Recognition of an Agaricales thioesterase domain by a two-helix minibinder

The surface covered by the binder is a patch of helices and loops on a thioesterase domain-containing protein from Agaricales. Aromatic and aliphatic side chains lie among asparagines, serines and several acidic residues. All structures and binding effects described here are predicted, not measured.

Target sequence: MASSTKDFDSGSGKELDISLEVSNIAGNASPDIKAFVANPLWIANSETSFAIKIAKNIVVTEVSILPKNEEPLKKEARVVCEMAVTEDMLNGGGKIHGGCSATLVDICTSYALIAYNMAVIGEATPSVSQAINMVYHSPADLGDKLKIVNTTMSVGARAMSARCEIWNASQHRLVASGTHITMQPSLPKSKL

Starting binder, 64 residues: SLEEELKRLEKEMEYIKEQMAKVKELGKKYKSDDPKIRKEHLKMLDEQYNQKKARYDEIKEILA

Here is the predicted structure of the unmutated complex.
């Protein structure tokens, strides 16, 4: 009964629902790749998942598979996400918390890695985080619109990397940038 | 509590079923899409469902 109804999509774990309406997602990826990438279950599949309230507000707005400028026979995935800064994202000074920005880099670069793996390799590749490197450039205020741009850098047999830029589209400033390094889980301890 | 977890699992399993239906309907809407990608998407959803179902059945047995 809660089949396609909005009420089910708005529940606790149910509120991780990023719409599968791929017509609203820009970029050249196929509809199936767009739907796969935009599915929130990759990042959080329970109402008790870490940062679930933030994750459910992330909207994928573009999925593209592009030639690399420097090596046109090689490909990169570009995934753009958008969200507004909400109260639960703020530090004590009323600005986006640095830990929140790092969480956005973690989540959103993973969307780009997923897009690359599905479009170029054709299957999901399990991975665990090895490193997230952050640079904080400027603040973002409650209600500011964030544009979060993610691009895969290297996808090899054992290691994958992507970069992220978080832009304040309301104030036209770079908020933060980061790099996410992941590896196949068959290696010794990967993430703490 | 176990009763609260059971209710949560029911909702999450139902949500996954709805997502599977949406993914299947996507193939009808666009026609010329990549059925291999759609199959992989459905496989991922089915695996998540089965993990939750296993925990659900475990709790039902405990509470029986």
């Amino acid at each position: 009964m809660a089949s396609s109804t909005k009420d089910f999509d708005s529940g606790s774990g149910k509120e991780l629902d990023i719409s599968l309406e791929v017509s609203n997602i820009a970029g050249n990826a196929s509809p199936d790749i767009k739907a796969f990438v935009a599915n929130p279950l990759w990042i959080a599949n329970s109402e008790t998942s870490f940062a679930i309230k933030i994750a459910k507000n992330i909207v994928v707005t573009e999925v593209s598979i592009l030639p690399k400028n420097e090596e046109p026979l090689k490909k990169e995935a570009r995934v753009v996400c958008e969200m507004a800064v909400t109260e639960d994202m703020l530090n004590g000074g009323g600005k986006i918390h640095g830990g929140c920005s790092a969480t956005l880099v973690d989540i959103c670069t993973s969307y780009a890695l997923i897009a690359y793996n599905m479009a170029v390799i054709g299957e999901a590749t399990p991975s665990v985080s090895q490193a997230i490197n952050m640079v904080y450039h400027s603040p973002a205020d409650l209600g500011d619109k964030l544009k979060i741009v993610n691009t895969t850098m290297s996808v090899g047999a054992r290691a994958m990397s992507a970069r992220c830029e978080i832009w304040n589209a309301s104030q036209h400033r770079l908020v933060a940038s980061g790099t996410h390094i992941t590896m196949q889980p068959s290696l010794p301890k990967s993430k703490l | 509590s176990l009763e609260e977890e059971l209710k949560r699992l029911e909702k999450e399993m139902e949500y996954i079923k709805e997502q599977m239906a949406k993914v299947k309907e996507l193939g009808k809407k666009y026609k010329s899409d990549d059925p291999k990608i759609r199959k992989e998407h459905l496989k991922m959803l089915d695996e998540q469902y089965n993990q939750k179902k296993a925990r659900y059945d475990e709790i039902k047995e405990i509470l029986a």

Residues belong to the binder unless marked as the target's. At the outset, helix 1 runs from Arg8 and Glu12, beside the target's Ser46–Thr48 loop, to Leu26, against target Val22, Pro31 and Asp32. Helix 2 pairs Arg38 with target Asp32 and lays His41 and Met44 on target Phe36. Each variant is made from, and compared with, the best design so far, called the incumbent.

1. Against the target, the Lys11Arg variant is predicted to perform better than the starting design. Lys11, on helix 1, has no steady partner, whereas arginine forms a salt bridge with target Glu47. Its longer reach and broad guanidinium group probably make that carboxylate easier to engage, although Glu12 now lies near the same negative charge. This variant becomes the incumbent.

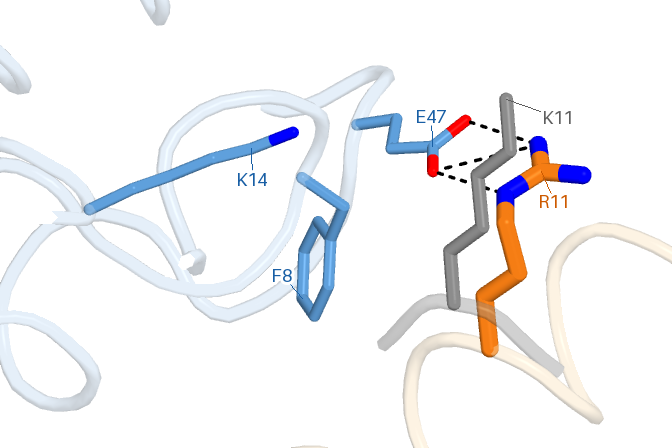
Lys11Arg, with the old side chain in gray, the new one in orange, and target Phe8, Lys14 and Glu47 in blue. Each close-up shows one of several predicted models, with close polar atoms joined by dashes; the description keeps to bonds found in a majority of the models.

2. After His41Phe, the binder is expected to hold the target more loosely than the incumbent does. Both rings rest on target Ala35 and Phe36 from helix 2, but histidine also hydrogen-bonds to target Asn39, which phenylalanine can only lean against. The site seems to prefer a compact, polar ring, and His41 stays.

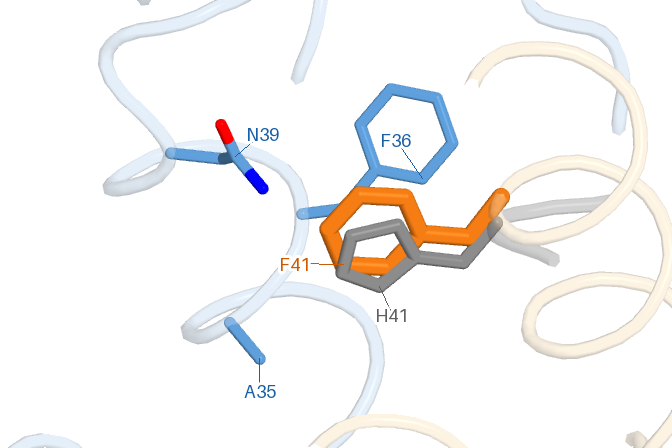
His41Phe beside target Ala35, Phe36 and Asn39.

3. Modelling estimates that Glu12Lys/Ile37Arg greatly diminishes binding. In the incumbent, Glu12 on helix 1 hydrogen-bonds to target Ser46 and the backbone of target Glu47, while Ile37 on helix 2 fits against target Asp32, Ile33 and Met118. The variant cannot be placed reliably on the target, so its contacts are unknown. Replacing a hydrogen-bond acceptor with a donor could be responsible, as could putting a charge into a partly nonpolar site. Neither mutation is kept.

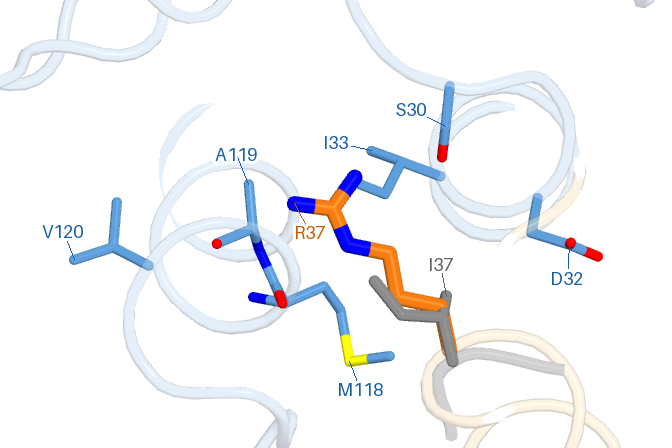
Ile37Arg, laid onto the earlier design's pose, near target Asp32, Ile33 and Met118.

4. For Leu26Val, the computed verdict is neutral. Leucine touches target Val22 in the incumbent, and the shorter, branched valine meets target Pro31 and Asp32 instead. One packing arrangement apparently substitutes for another at this end of helix 1. The incumbent retains leucine.

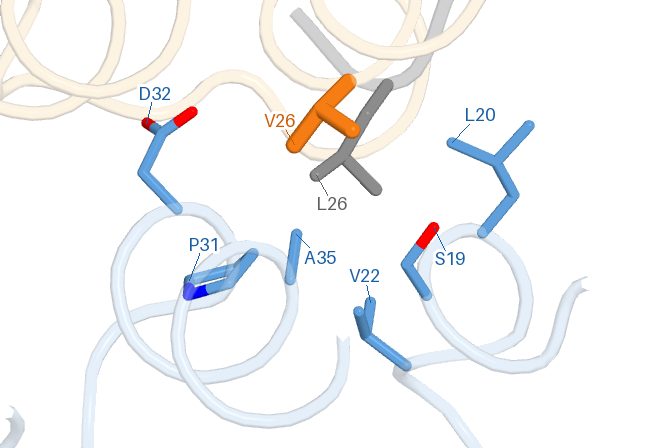
Leu26Val among target Val22, Pro31 and Asp32.

5. The Arg8Lys/Glu12Gln variant is predicted to perform worse than the incumbent. On helix 1, Arg8 lies against target Glu47 and Thr48. Lysine gives up the threonine and forms a salt bridge with the glutamate, while Arg11 loses its own bridge to it. Gln12 only grazes target Glu47 and lacks the hydrogen bonds of Glu12. Relief of charge repulsion seems not to repay these losses, though the effects of the two mutations cannot be separated. Both are discarded.

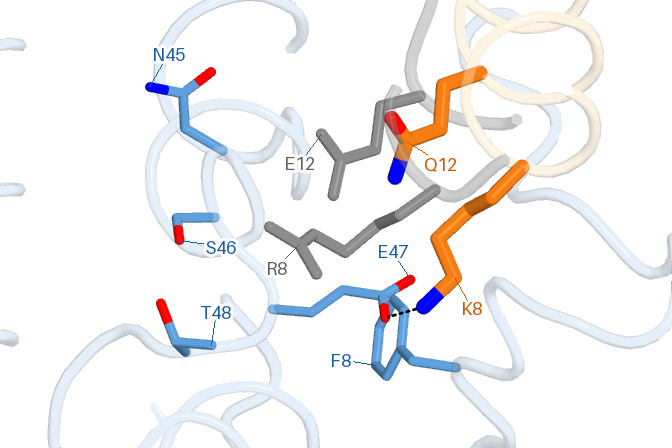
Arg8Lys/Glu12Gln with target Ser46, Glu47 and Thr48.

6. After Lys52Phe, the modelled grip on the target is looser than the incumbent's. Lys52, on helix 2, donates a hydrogen bond to the backbone of target Asn45, whereas phenylalanine merely rests on that residue. Nearby, Glu12 loses its hold on target Ser46, and Arg8 leaves target Thr48. A nonpolar ring appears poorly matched to this polar edge, so lysine remains.

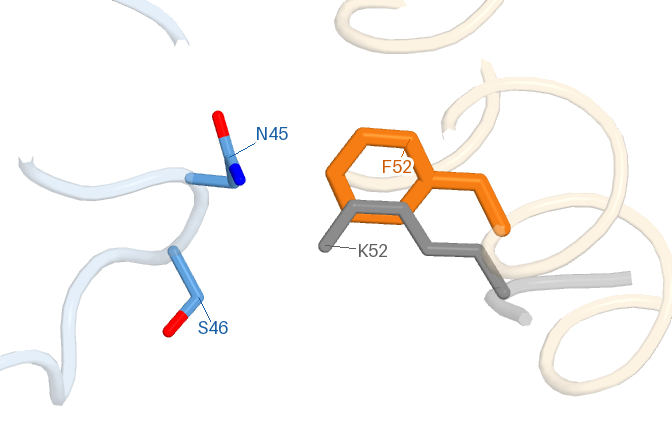
Lys52Phe next to target Asn45 and Ser46.

7. The calculations indicate that Glu40Gln boosts binding. Glu40, on helix 2, touches target Met118. Glutamine preserves that contact, adds packing against target Glu123 and hydrogen-bonds to the backbone of target Gly122. The likely advantage is that an amide of nearly the same shape can donate hydrogen bonds and approach an acidic loop without repulsion. Gln40 joins Arg11 in the incumbent.

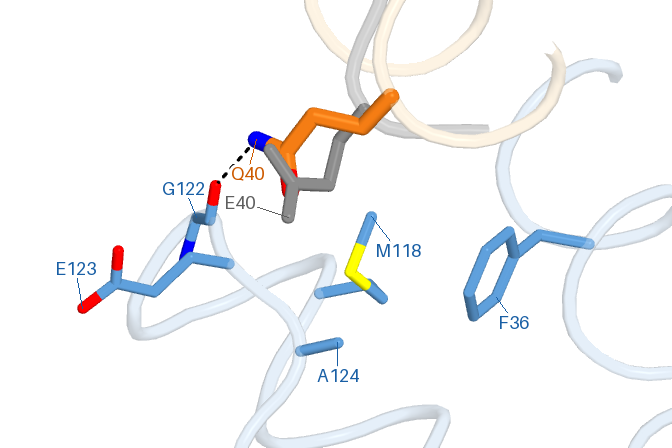
Glu40Gln with target Met118, Gly122, Glu123 and Ala124.

8. The verdict on Leu45Glu is a predicted loss. Leu45, on helix 2, lies against target Trp42, and glutamate exchanges this contact for a hydrogen bond to target Asn39. Gln48 also gains a hydrogen bond, to target Asn45. These additions probably fail to cover the cost of giving up hydrophobic packing and stripping water from a carboxylate. Leucine is retained.

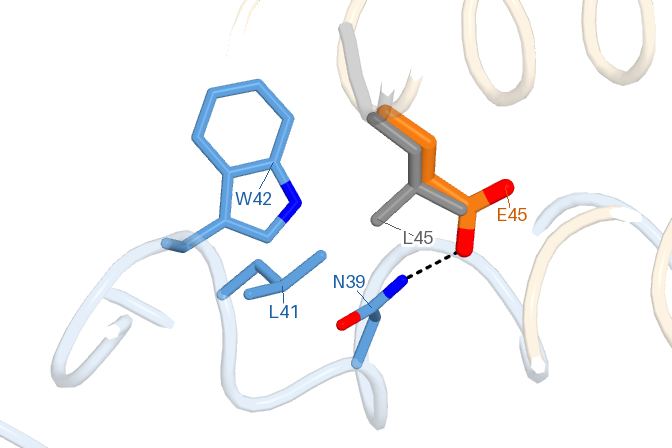
Leu45Glu beside target Asn39, Leu41 and Trp42.

9. Against the target, Glu18Gln/Gln19His is computed to outperform the incumbent. Both positions are on helix 1, and residue 18 makes no lasting contact in either form. Gln19 only brushes target Ile18 and Leu41, whereas histidine settles against target Asn39 and Asn45 and hydrogen-bonds to the latter. Tyr15 leaves target Leu41 for target Asn45 and Glu47, hydrogen-bonding to the glutamate, while Glu12 loses its bond to target Ser46. The contacts point to His19, but a contribution from the charge removed at position 18 cannot be excluded. Both mutations are carried forward.

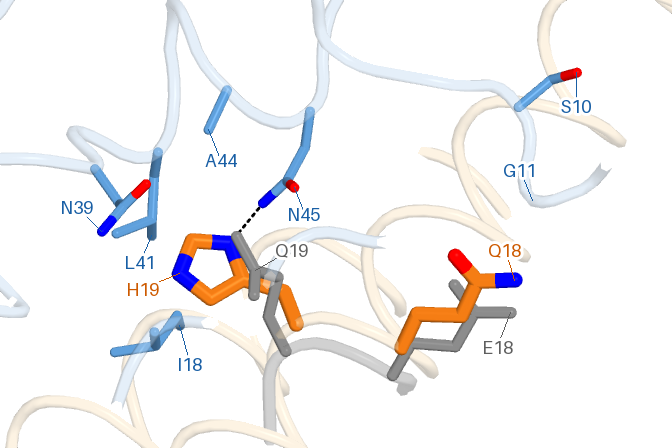
Glu18Gln/Gln19His with target Ile18, Asn39, Leu41 and Asn45.

10. After Gln40Tyr/His41Trp, the binder is expected to hold on far more loosely than the incumbent does. Gln40 now hydrogen-bonds to the target backbone at Gly122 and Ala124, and its helix 2 neighbour His41 sits on target Ala35 and Phe36. No dependable bound arrangement emerges for the variant. Two larger rings may crowd the site, and tyrosine lacks the amide, but neither can be blamed alone. The incumbent stands.

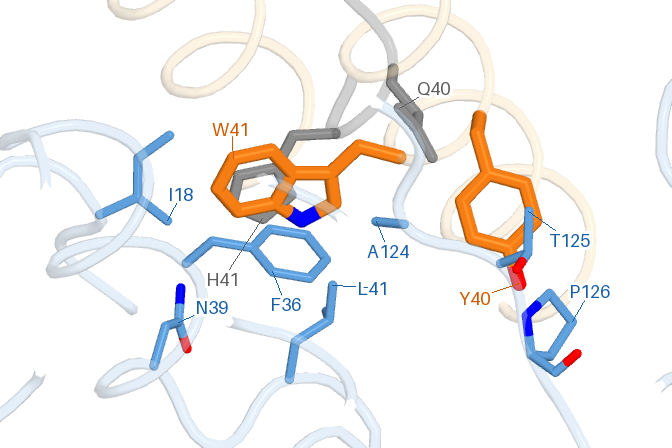
Gln40Tyr/His41Trp near target Phe36, Asn39 and Ala124.

11. Lys43Glu is estimated to diminish binding. Neither side chain makes steady contact with the target from this helix 2 position. Elsewhere, Leu26 parts from target Ser19, and Asp33, in the binder's loop, from target Pro31. The charge reversal may be unwelcome near an acidic surface, but direct contacts do not explain the result. Lys43 stays.

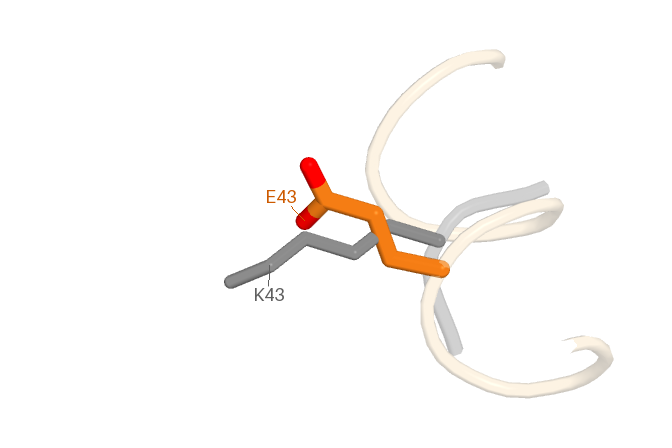
Lys43Glu, with no target residue close enough to be drawn.

12. For the binder mutation Glu47Asp, the computed verdict is a large loss. This helix 2 residue has no steady target partner before or after, yet the binder shifts. Tyr15 abandons target Asn45 and target Glu47 and returns to target Leu41. Aspartate favors helices less than glutamate does, so an effect on the binder's own structure is plausible, though unproven. The mutation is dropped.

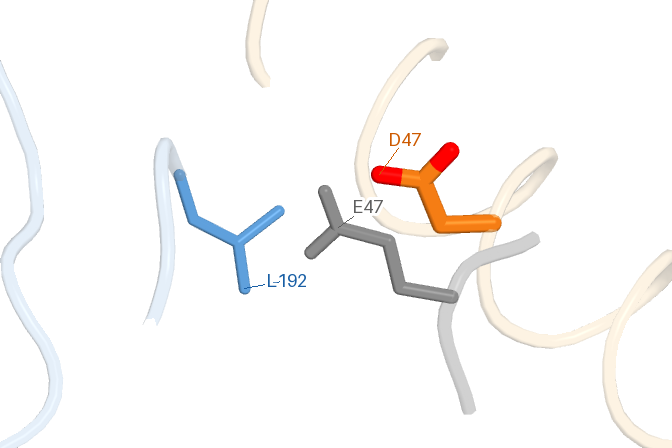
Binder mutation Glu47Asp with target Leu192.

13. The Pro35Lys variant is predicted to perform far worse than the incumbent. Neither residue engages the target from the start of helix 2, but the binder again changes position, with Tyr15 moving from target Phe8, Asn45 and Glu47 to target Leu16 and Ile18. Proline's restricted backbone may help set the angle between the helices, an idea the contacts alone cannot confirm. Proline is kept.

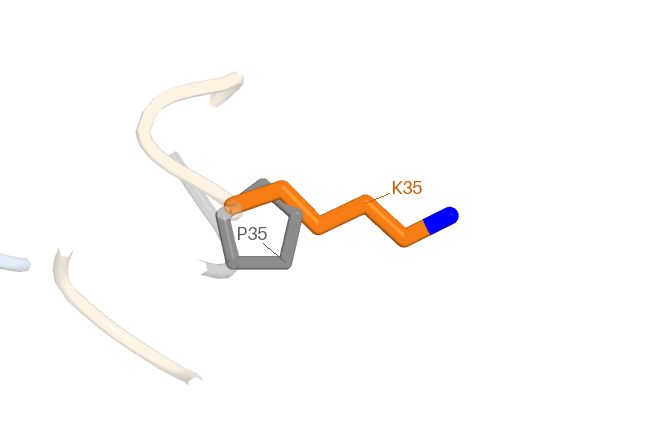
Pro35Lys, with no target residue near enough to appear.

14. After Lys22Ala, the modelled hold on the target is much weaker than the incumbent's. Lys22, on helix 1, forms a salt bridge with target Glu15 and lies along target Leu16 and Ile18. Alanine scarcely reaches the leucine, the binder shifts, and Tyr15 loses target Asn45 and Glu47. Lysine probably serves here through both its charged tip and its hydrocarbon stem, and it is retained.

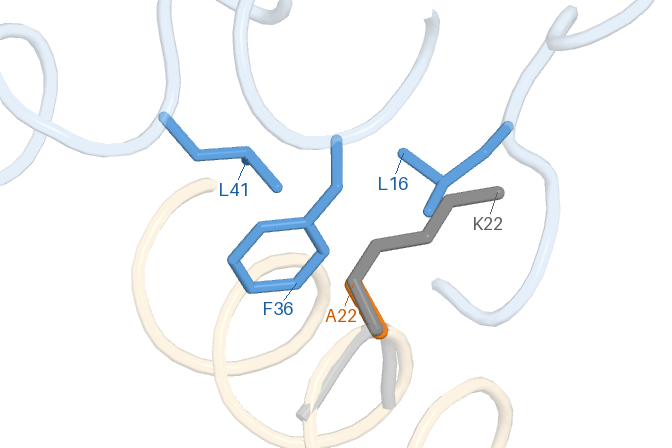
Lys22Ala, with the old binder laid onto the new pose, near target Leu16, Phe36 and Leu41.

15. Modelling suggests that Lys24Arg/Leu26Val leaves binding about unchanged. On helix 1, position 24 has no steady target contact with either side chain. Leu26 now touches target Ser19, Val22 and Pro31, whereas valine again meets target Pro31 and Asp32. Lys22 loses its salt bridge while His19 gains a hydrogen bond to the backbone of target Asn39, and such exchanges may roughly cancel. Neither mutation is adopted.

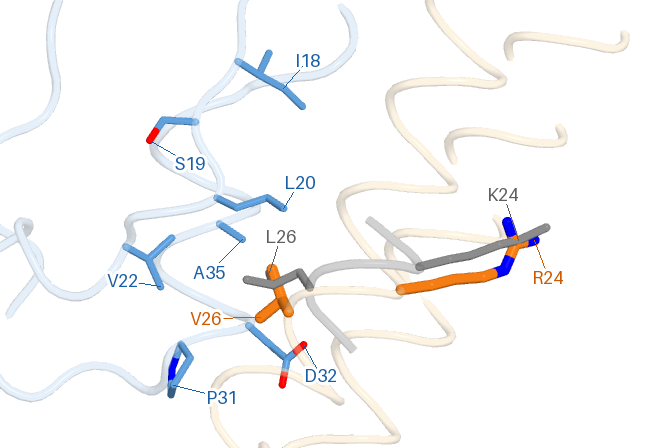
Lys24Arg/Leu26Val with target Ser19, Val22, Pro31 and Asp32.

16. The verdict on Arg11Phe/Gln48Met is a large predicted loss. On helix 1, phenylalanine trades the salt bridge with target Glu47 for contact with target Phe8. On helix 2, methionine lies against target Leu41, Trp42 and Asn45 but lacks glutamine's hydrogen bonds to target Asn45 and the backbone of target Leu41. The binder shifts, and Tyr15 again leaves target Asn45 and Glu47. Nonpolar packing seems a poor replacement for these polar links, although each mutation's share is unknown. Both are rejected.

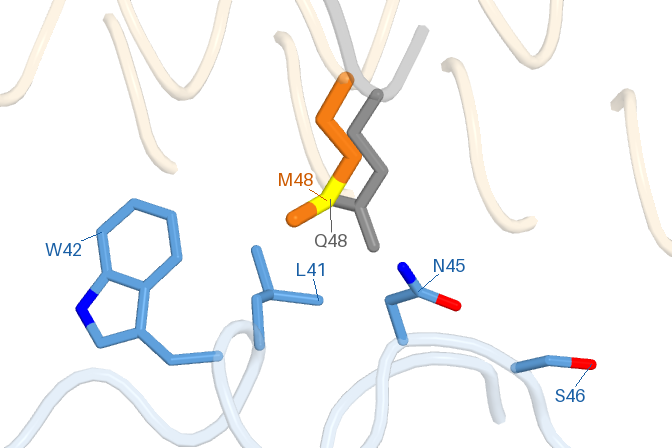
Gln48Met beside target Leu41, Trp42, Asn45 and Ser46.

The best design overall is variant 9, which carries Lys11Arg/Glu18Gln/Gln19His/Glu40Gln. It is predicted to bind far better than the starting design, and its interface is modelled with confidence.

Final binder: SLEEELKRLEREMEYIKQHMAKVKELGKKYKSDDPKIRKQHLKMLDEQYNQKKARYDEIKEILA

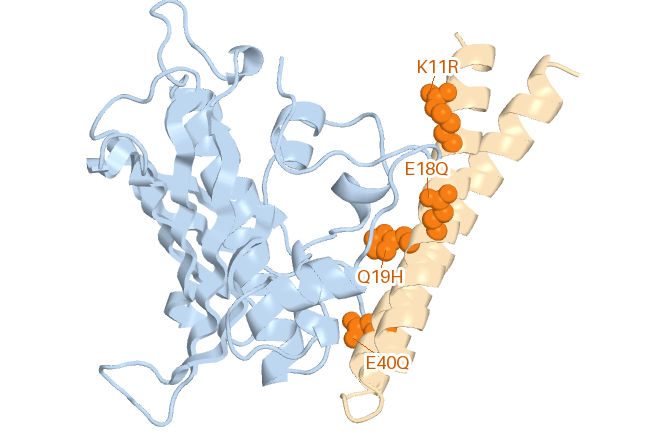
The whole final complex, with the target in pale blue, the binder in pale orange, and side chains that differ from the start as orange spheres.

Along helix 1, the predictions favor long cationic side chains opposite the target's acids: arginine at 11 for target Glu47, and lysine at 22 for target Glu15 and the nonpolar residues beside it. Between them, His19, introduced together with Gln18, offers a polar ring to target Asn45, and Tyr15 hydrogen-bonds to target Glu47, a link lost in every variant that shifts to a new position. Arg8 and Glu12 appear worth preserving, though they were changed only in double mutants. Position 26 accepts leucine or valine.

Along helix 2, the predictions favor a neutral amide at 40 for the target's Gly122–Ala124 backbone, histidine at 41 against target Ala35 and Phe36, and a hydrophobic residue at 45 near target Leu41 and Trp42. Support for nonpolar Ile37 and hydrogen-bonding Gln48 comes from their contacts and from double mutants. Arg38 and Met44 keep their partners, target Asp32 and Phe36, but are untested.

The predictions disfavor exchanging hydrogen-bonding side chains for nonpolar ones, placing glutamate at 40, 43 or 45, and cutting Lys22 back to alanine. They also favor keeping the binder's Pro35 and Glu47, which make no steady contact with the target yet appear to help hold the interface in register.